User: The target is an Ig-like domain-containing protein from Pseudomonas: MEKLMKTEALGSPSVPTAEQDGLVPTSELENDLMITFDVPDFVKTGDSYQLLLNNREVGPSQRFPIPDPETSAKVTAHIPKNEFVGDGMYEIAYRYITYPGGNIADSKPALIHVDRTKPGATLLAPLIFPTATFGDQLVGLLPGYSGMEPGDIIQTLLNGVAGPAHQVQADELTLRPIEIPFSREHLQAHAAETVSIEYVVTDRAGNVSITSLPAMVSLKL

The starting design is a 65-residue minibinder: VEVEVVDLEQFIKWFKEYLKQFLEDIKEAAKTPDSEEQVKIKFRQFIGIIILFLIYLEAYRKRKQ

Structure prediction before any mutation:
């Protein structure tokens, strides 16, 4: 029996916890990774599937559920979390296995990205304030740091308390430092003679940097 | 409101550590399949750090006069 036309339509599985570009947040990798895929409409009683990770079989084969005529069924399956040891790209697919013939066809892969590397490496520079005084806003200059990517969240800390945050944009990966404005009102609201300004970076995967070196602002009115 | 300048010695120490990191970053970028583009990105970031360092030195000099 020819299944070639139907098996060539075996679409990639879905990874619900992954971002649109395949990035899986590190918190989701603390659990087995959930994947889903539609039961192909040509599945017969006894047919099975086998999960593949980087073209290698993971776990046992399992029988497809037989969909009720009123609904399309989905498979929900899990890849053990211990399979995702290193950073990098992983290919996730499933292998369709006919019963009783044992013929196989593999789905198109889903690509995911695992990234547990903290931004900023071992040192983050202090914010630089080129002027000694300011009007309504104090602008700090933030130099590039190791691993800077669009979507990074730079969270400032004013005496340890959350201040303005900035999301890195794709057009900010230039020789120009990122500018972070601190309003006079916001600085004064922290009610201290001196404000120690630091920042931490959280990347899209959820990795958190070390805290930057401090910059000191003296509030004299 | 006044902004205090980070001690010059500490800033120079930071800059020296950054230079070491930059050299390692260039070495790693050179090993990638798109090494030419990756090295260019690292040099752009380096130029930005140099500019920022000059801005810091001018701010430091003005506040010490």
């Amino acid at each position: 029996m020819e299944k070639l036309m139907k098996t060539e339509a075996l679409g990639s599985p879905s990874v619900p916890t992954a971002e649109q570009d395949g990035l899986v947040p590190t918190s989701e990798l603390e659990n087995d990774l959930m994947i889903t895929f539609d039961v192909p409409d040509f599945v017969k009683t006894g047919d099975s599937y086998q999960l593949l990770l980087n073209n290698r079989e993971v776990g046992p084969s399992q029988r497809f559920p037989i969909p009720d005529p009123e609904t399309s069924a989905k498979v929900t399956a899990h890849i053990p979390k211990n399979e995702f040891v290193g950073d990098g790209m992983y290919e996730i697919a499933y292998r369709y296995i006919t019963y009783p013939g044992g013929n196989i066809a593999d789905s198109k892969p889903a690509l995911i990205h695992v990234d547990r590397t903290k931004p900023g490496a071992t040192l983050l520079a202090p914010l630089i304030f080129p002027t000694a005084t300011f009007g309504d806003q104090l602008v700090g200059l933030l130099p590039g740091y190791s691993g800077m990517e669009p979507g990074d969240i730079i969270q400032t800390l004013l005496n340890g308390v959350a201040g303005p945050a900035h999301q890195v944009q794709a057009d900010e990966l230039t020789l120009r430092p990122i500018e972070i404005p601190f309003s006079r009102e916001h600085l004064q609201a922290h009610a201290a003679e001196t404000v120690s300004i630091e920042y931490v970076v959280t990347d899209r995967a959820g990795n958190v940097s070390i805290t930057s070196l401090p910059a000191m602002v003296s509030l004299k009115l | 409101v006044e902004v205090e300048v980070v001690d010059l010695e500490q800033f120079i120490k930071w800059f020296k550590e950054y230079l070491k990191q930059f050299l390692e970053d260039i070495k790693e970028a050179a090993k990638t399949p798109d090494s030419e583009e990756q090295v260019k990105i690292k040099f752009r970031q380096f130029i930005g750090i140099i500019i920022l360092f000059l801005i810091y030195l001018e701010a430091y000099r003005k506040r010490k006069q």

Where does it sit?

Advisor: Its N-terminal stretch pairs with the target's backbone around Met216 and Ser218. Its two helices cover loops bearing the target's Leu123, Ile128, Pro143, Leu175 and Pro177. All structures and binding effects here come from computation, not measurement.

User: With that as the reference, what about changing the binder's Val1 to Gly and Gly48 to Ser?

Advisor: Val1 rests on the target's Phe134 and Leu219, and Gly48 grazes its Leu175. Predicted binding is about the same. Gly1 trades packing for a backbone hydrogen bond with target Phe134, perhaps an even exchange.

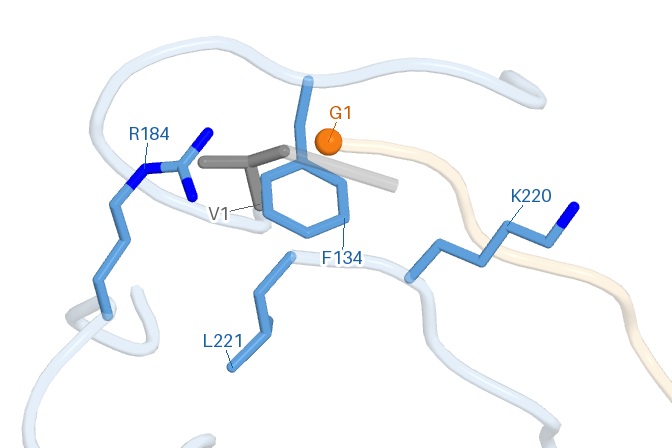
Val1 to Gly near target Phe134 and Lys220, with the old binder overlaid on the new pose (old side chain gray, new orange, target blue). Only one of the repeated predictions is pictured each time, with dashes for its possible hydrogen bonds; the description keeps to bonds found in a majority of the models.

User: Glu2 to Val and Leu52 to Ile?

Advisor: Glu2 pairs with the backbone of target Ser218, while Leu52 sits among target Ile128, Leu141, Pro143 and Pro177. This variant ranks far higher and becomes the reference. Val2 keeps the pairing, and Ile52 keeps all but Pro143. Valine may favor an extended backbone, or isoleucine may fit the hydrophobic patch better; neither effect is isolated.

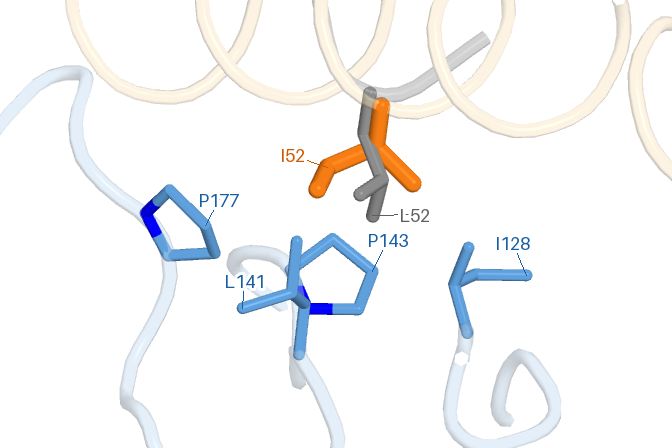
Leu52 to Ile among target Ile128, Leu141, Pro143 and Pro177.

User: Val2 to Lys and Gln45 to Val?

Advisor: Val2 pairs with target Ser218, and Gln45 skims target Gly144 and Leu173. The ranking hardly moves. Val45 packs on both, and Lys2 retains the pairing, which needs only its backbone.

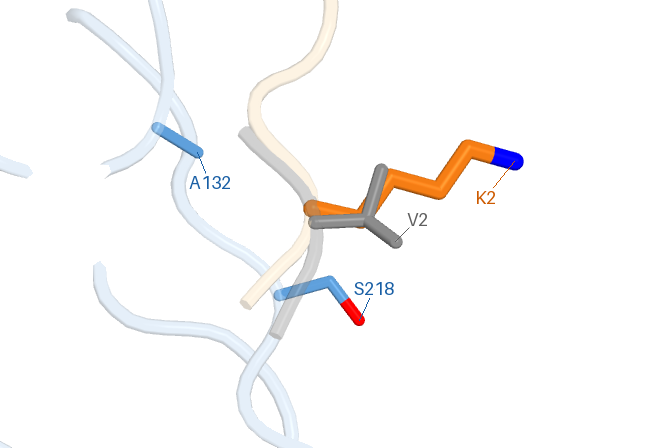
Val2 to Lys beside target Ala132 and Ser218.

User: Gln21 to Asn alone?

Advisor: Gln21 hydrogen-bonds to the target's backbone at Gly120, Thr122 and Leu123. The substitution is predicted to impair binding greatly, and the binder can no longer be placed reliably. Asparagine is one methylene shorter and probably cannot reach bonds on which this reference depends.

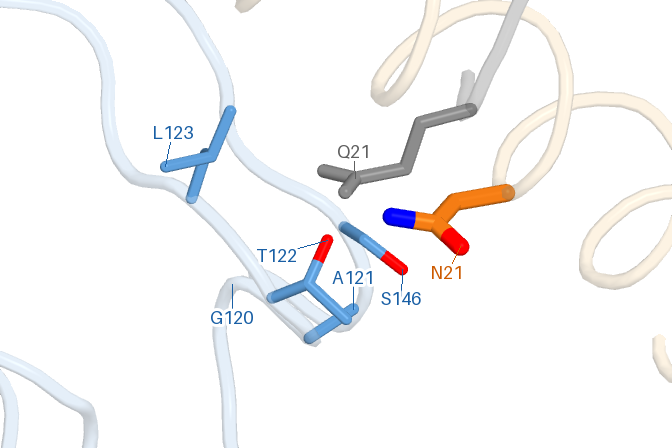
Gln21 to Asn near target Gly120, Thr122 and Leu123.

User: Val6 to Pro, Phe11 to Met and Ile51 to Tyr?

Advisor: Val6 has no lasting contact, while Phe11 and Ile51 only brush target Ile128 and Leu175, respectively. Together the substitutions are predicted to improve binding, and they carry forward. Met11 settles on target Pro126 and Ile128, and Tyr51 on target Pro177. Flexible methionine and an aromatic ring against proline plausibly fill the interface better.

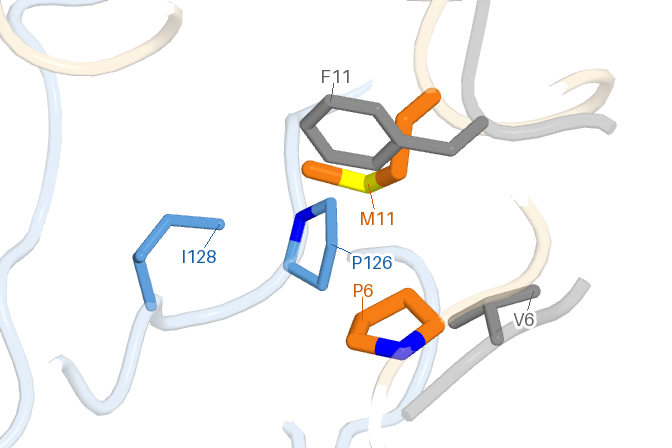
Phe11 to Met and Val6 to Pro near target Pro126 and Ile128.

User: Val1 to Gly, Val2 to Lys, Tyr18 to Phe and Arg63 to Ser?

Advisor: The valines meet target Phe134, Leu219 and Ser218. Tyr18 packs on target Leu123 through Ala125 and Tyr145; it and Arg63 both hydrogen-bond to the target's backbone. The variant ranks lower. Phe18 makes only glancing contact and Ser63 nothing stable, so lost packing and hydrogen bonds may share the blame.

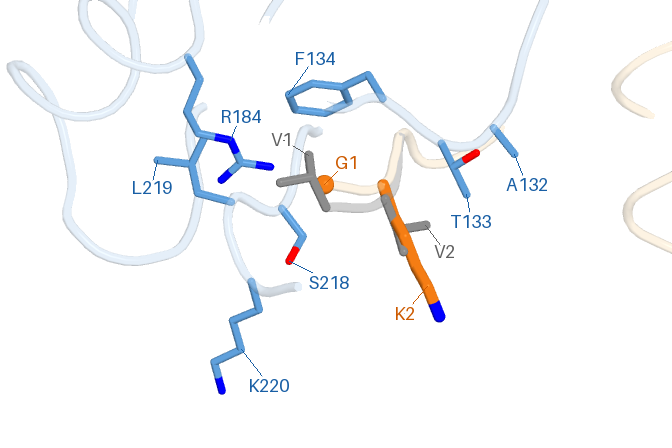
Val1 to Gly and Val2 to Lys near target Phe134 and Ser218.

User: Ile49 to Thr?

Advisor: Ile49 scarcely reaches target Gly144. Threonine ranks higher and joins the reference. It packs on Gly144 and hydrogen-bonds to its backbone, suggesting that a small polar side chain suits this exposed stretch of main chain.

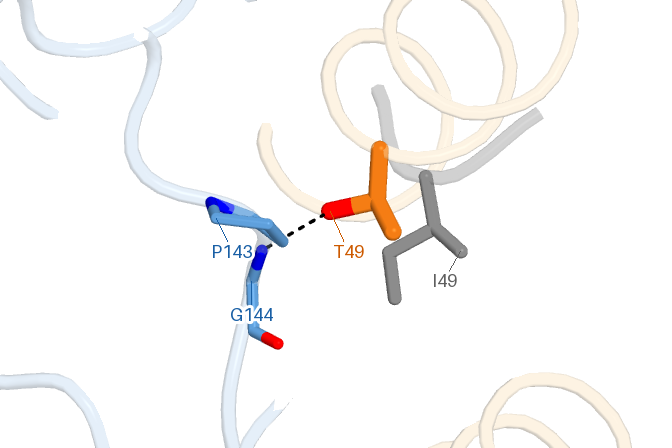
Ile49 to Thr beside target Pro143 and Gly144.

User: Val3 to Glu and Trp14 to Phe?

Advisor: Val3 nestles among target Phe129, Leu138 and Val217, and Trp14 covers target Leu123, Ala125 and Pro143. The pair ranks far lower. Glu3 loses its hold, the N-terminal backbone pairing shifts, and Phe14 misses Pro143. A charge probably fits that hydrophobic pocket poorly, though the smaller ring may also contribute.

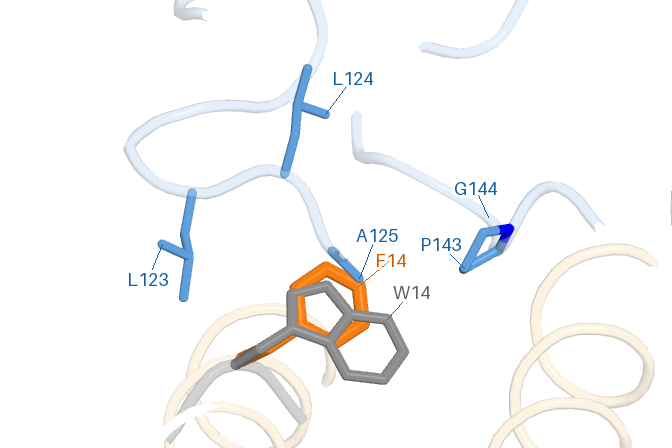
Trp14 to Phe near target Leu123, Ala125 and Pro143.

User: Val1 to Ile?

Advisor: Val1 lies against target Phe134. Predicted binding is essentially unchanged. Ile1 leans on target Arg184 and Leu219 instead, apparently with no net benefit.

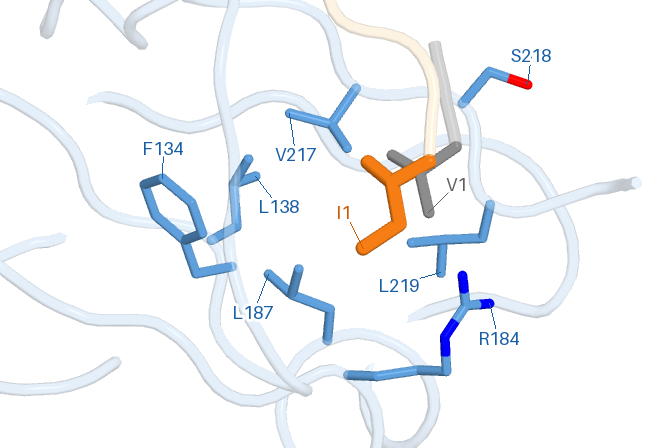
Val1 to Ile near target Phe134, Arg184 and Leu219.

User: Glu4 to Met?

Advisor: Glu4 packs against target Met216 and pairs with its backbone. The variant ranks level with the reference. Met4 preserves both interactions, so the charge seems unimportant.

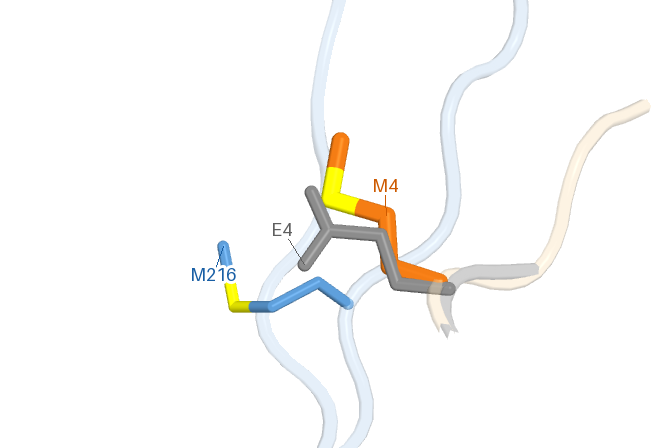
Glu4 to Met beside target Met216.

User: Val2 to Lys, Gln10 to Ala and Thr32 to Glu?

Advisor: Val2 pairs with target Ser218, Gln10 touches target Leu213, and Thr32 has no regular partner. Little change in binding is predicted. Lys2 keeps the pairing and Ala10 gives up Leu213, which looks like a dispensable contact.

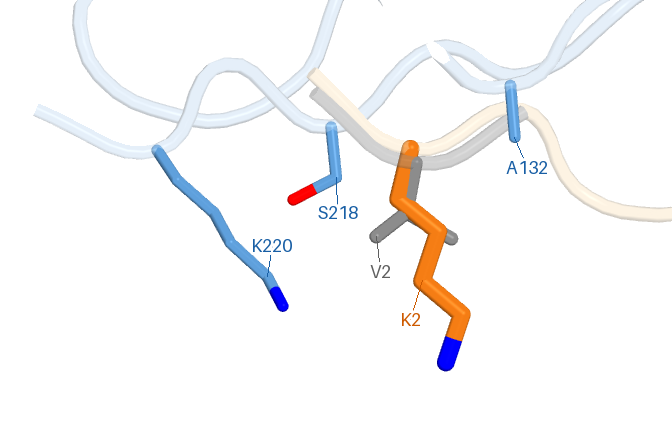
Val2 to Lys near target Ala132, Ser218 and Lys220.

User: Val2 to Lys, Gln21 to Asn, Gly48 to Ser and Ala59 to Gln?

Advisor: Val2 still pairs with target Ser218, and Gln21 now rests on target Ser146. Gly48 grazes target Leu175 and Pro177, while Ala59 lacks a steady contact. The combination is predicted to improve binding and becomes the reference. Ser48 packs on Leu175 and Pro177, and Gln59 hydrogen-bonds to the backbone of target Phe129; either might help, although Ser48 brought no evident gain earlier. Asn21 stays on Ser146 and is probably tolerated now because Gln21 had already left its earlier hydrogen bonds.

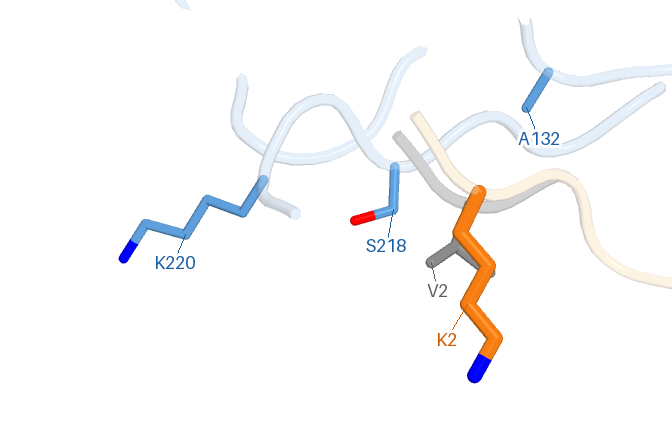
Val2 to Lys beside target Ser218 and Lys220.

User: Val1 to Gly, Tyr18 to Phe and Thr32 to Glu?

Advisor: Val1 now touches target Leu138, Tyr18 lies on target Gly144 and Tyr145, and Thr32 remains free. The ranking holds steady. Gly1 pairs with target Phe134, and Phe18 retains Gly144. Tyr18 makes no hydrogen bond to the target in this reference, which may make its hydroxyl expendable.

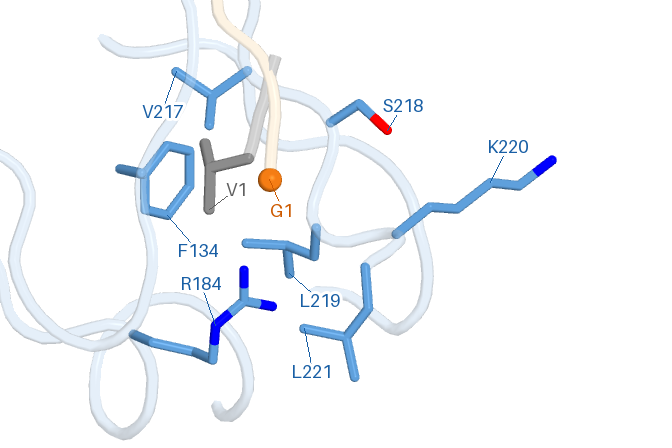
Val1 to Gly near target Phe134 and Leu219.

User: Tyr18 to Phe, Glu24 to Lys and Gln45 to Val?

Advisor: Tyr18 has those same partners, Glu24 has none that persist, and Gln45 meets target Met148 and Leu173. Binding is expected to stay similar. Phe18 keeps both contacts and Val45 keeps Met148, so enough packing seems to survive.

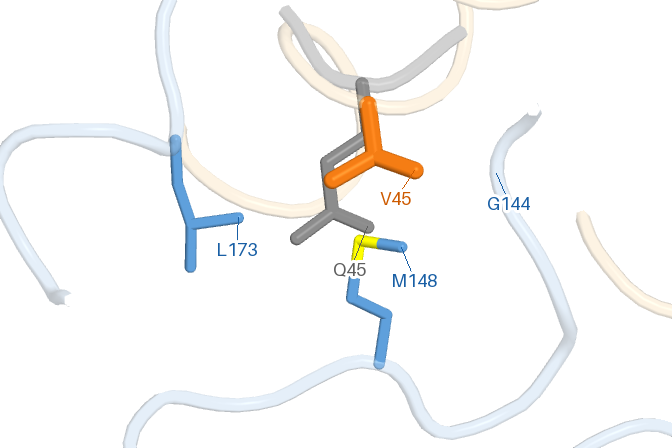
Gln45 to Val near target Gly144, Met148 and Leu173.

User: Val1 to Gly, Tyr18 to Phe and Val39 to Ile?

Advisor: Val1 contacts target Leu138, Tyr18 contacts target Gly144 and Tyr145, and Val39 is unengaged. This ranks about equally. Gly1 again pairs with target Phe134, Phe18 holds Gly144, and Ile39 adds no contact.

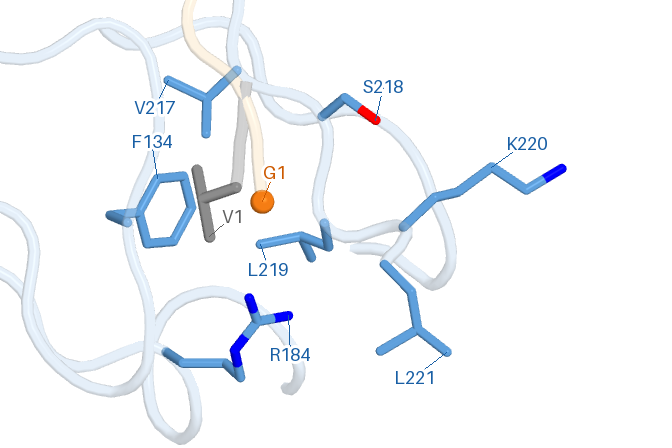
Val1 to Gly near target Phe134 and Val217.

User: Val1 to Gly and Glu58 to Asp?

Advisor: Val1 sits on target Leu138, while Glu58 has no consistent partner. The predicted effect is neutral. Gly1 pairs with target Phe134, and the binder's Val3 takes over Leu138, possibly compensating.

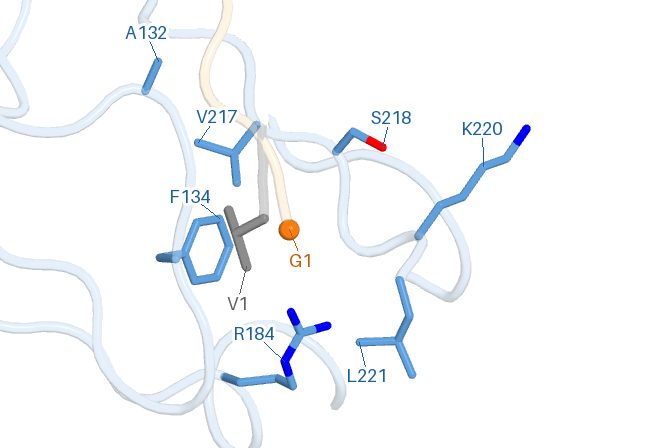
Val1 to Gly near target Ala132 and Phe134.

User: Lys13 to Gly, Asp25 to Glu and Gln38 to Ser?

Advisor: Lys13 leans on target Leu123, Asp25 hydrogen-bonds to target Ser146 and Gly147, and Gln38 makes no stable contact. The variant ranks much the same. Gly13 nearly loses Leu123, but Glu25 keeps both bonds, suggesting that either acid can reach.

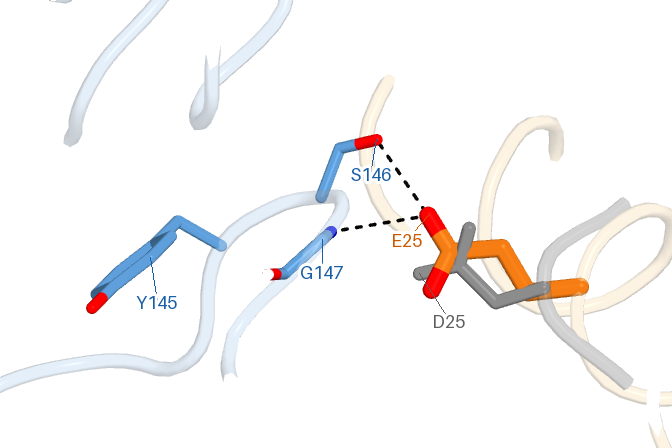
Asp25 to Glu beside target Ser146 and Gly147.

User: Which design is best overall?

Advisor: The standing reference, which ranks far above the start: VKVEVPDLEQMIKWFKEYLKNFLEDIKEAAKTPDSEEQVKIKFRQFISTIYIFLIYLEQYRKRKQ

It carries Lys2, Pro6, Met11, Asn21, Ser48, Thr49, Tyr51, Ile52 and Gln59.

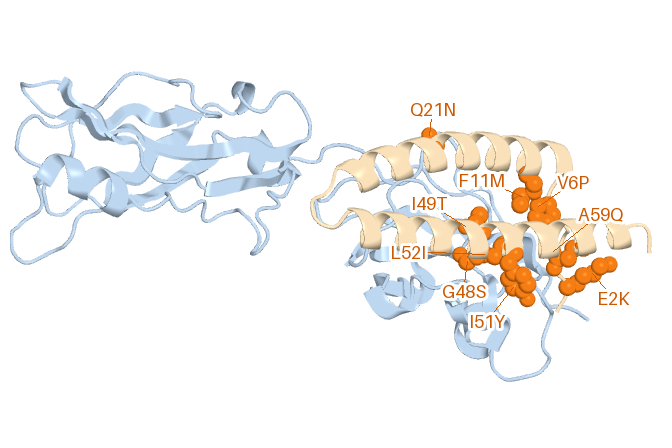
The final complex, with the target pale blue, the binder pale orange and substituted side chains as orange spheres.

User: What does this target want from a binder?

Advisor: The predictions favor an extended N-terminus paired with target Met216 and Ser218, with a hydrophobic residue like valine at binder position 3. Side chains at positions 1 and 4 are more forgiving, and position 2 accepts valine or lysine.

On the helices, the favored designs put Trp14 across target Leu123 and Pro143, Met11 on target Pro126, Tyr51 on target Pro177 and Ile52 against target Ile128 and Leu141. Around this hydrophobic packing, polar side chains meet the target's backbone: Thr49 at Gly144, the only gain traced to a single substitution, along with Gln59 at Phe129 and an acidic residue 25 at Gly147.

The predictions argue against combining a charge at binder position 3 with a smaller ring at 14. They also discourage trimming residues such as Gln21, and perhaps Tyr18 or Arg63, while these hydrogen-bond to the target. Those bonds shift as the design changes, so each substitution needs judging against the current interface.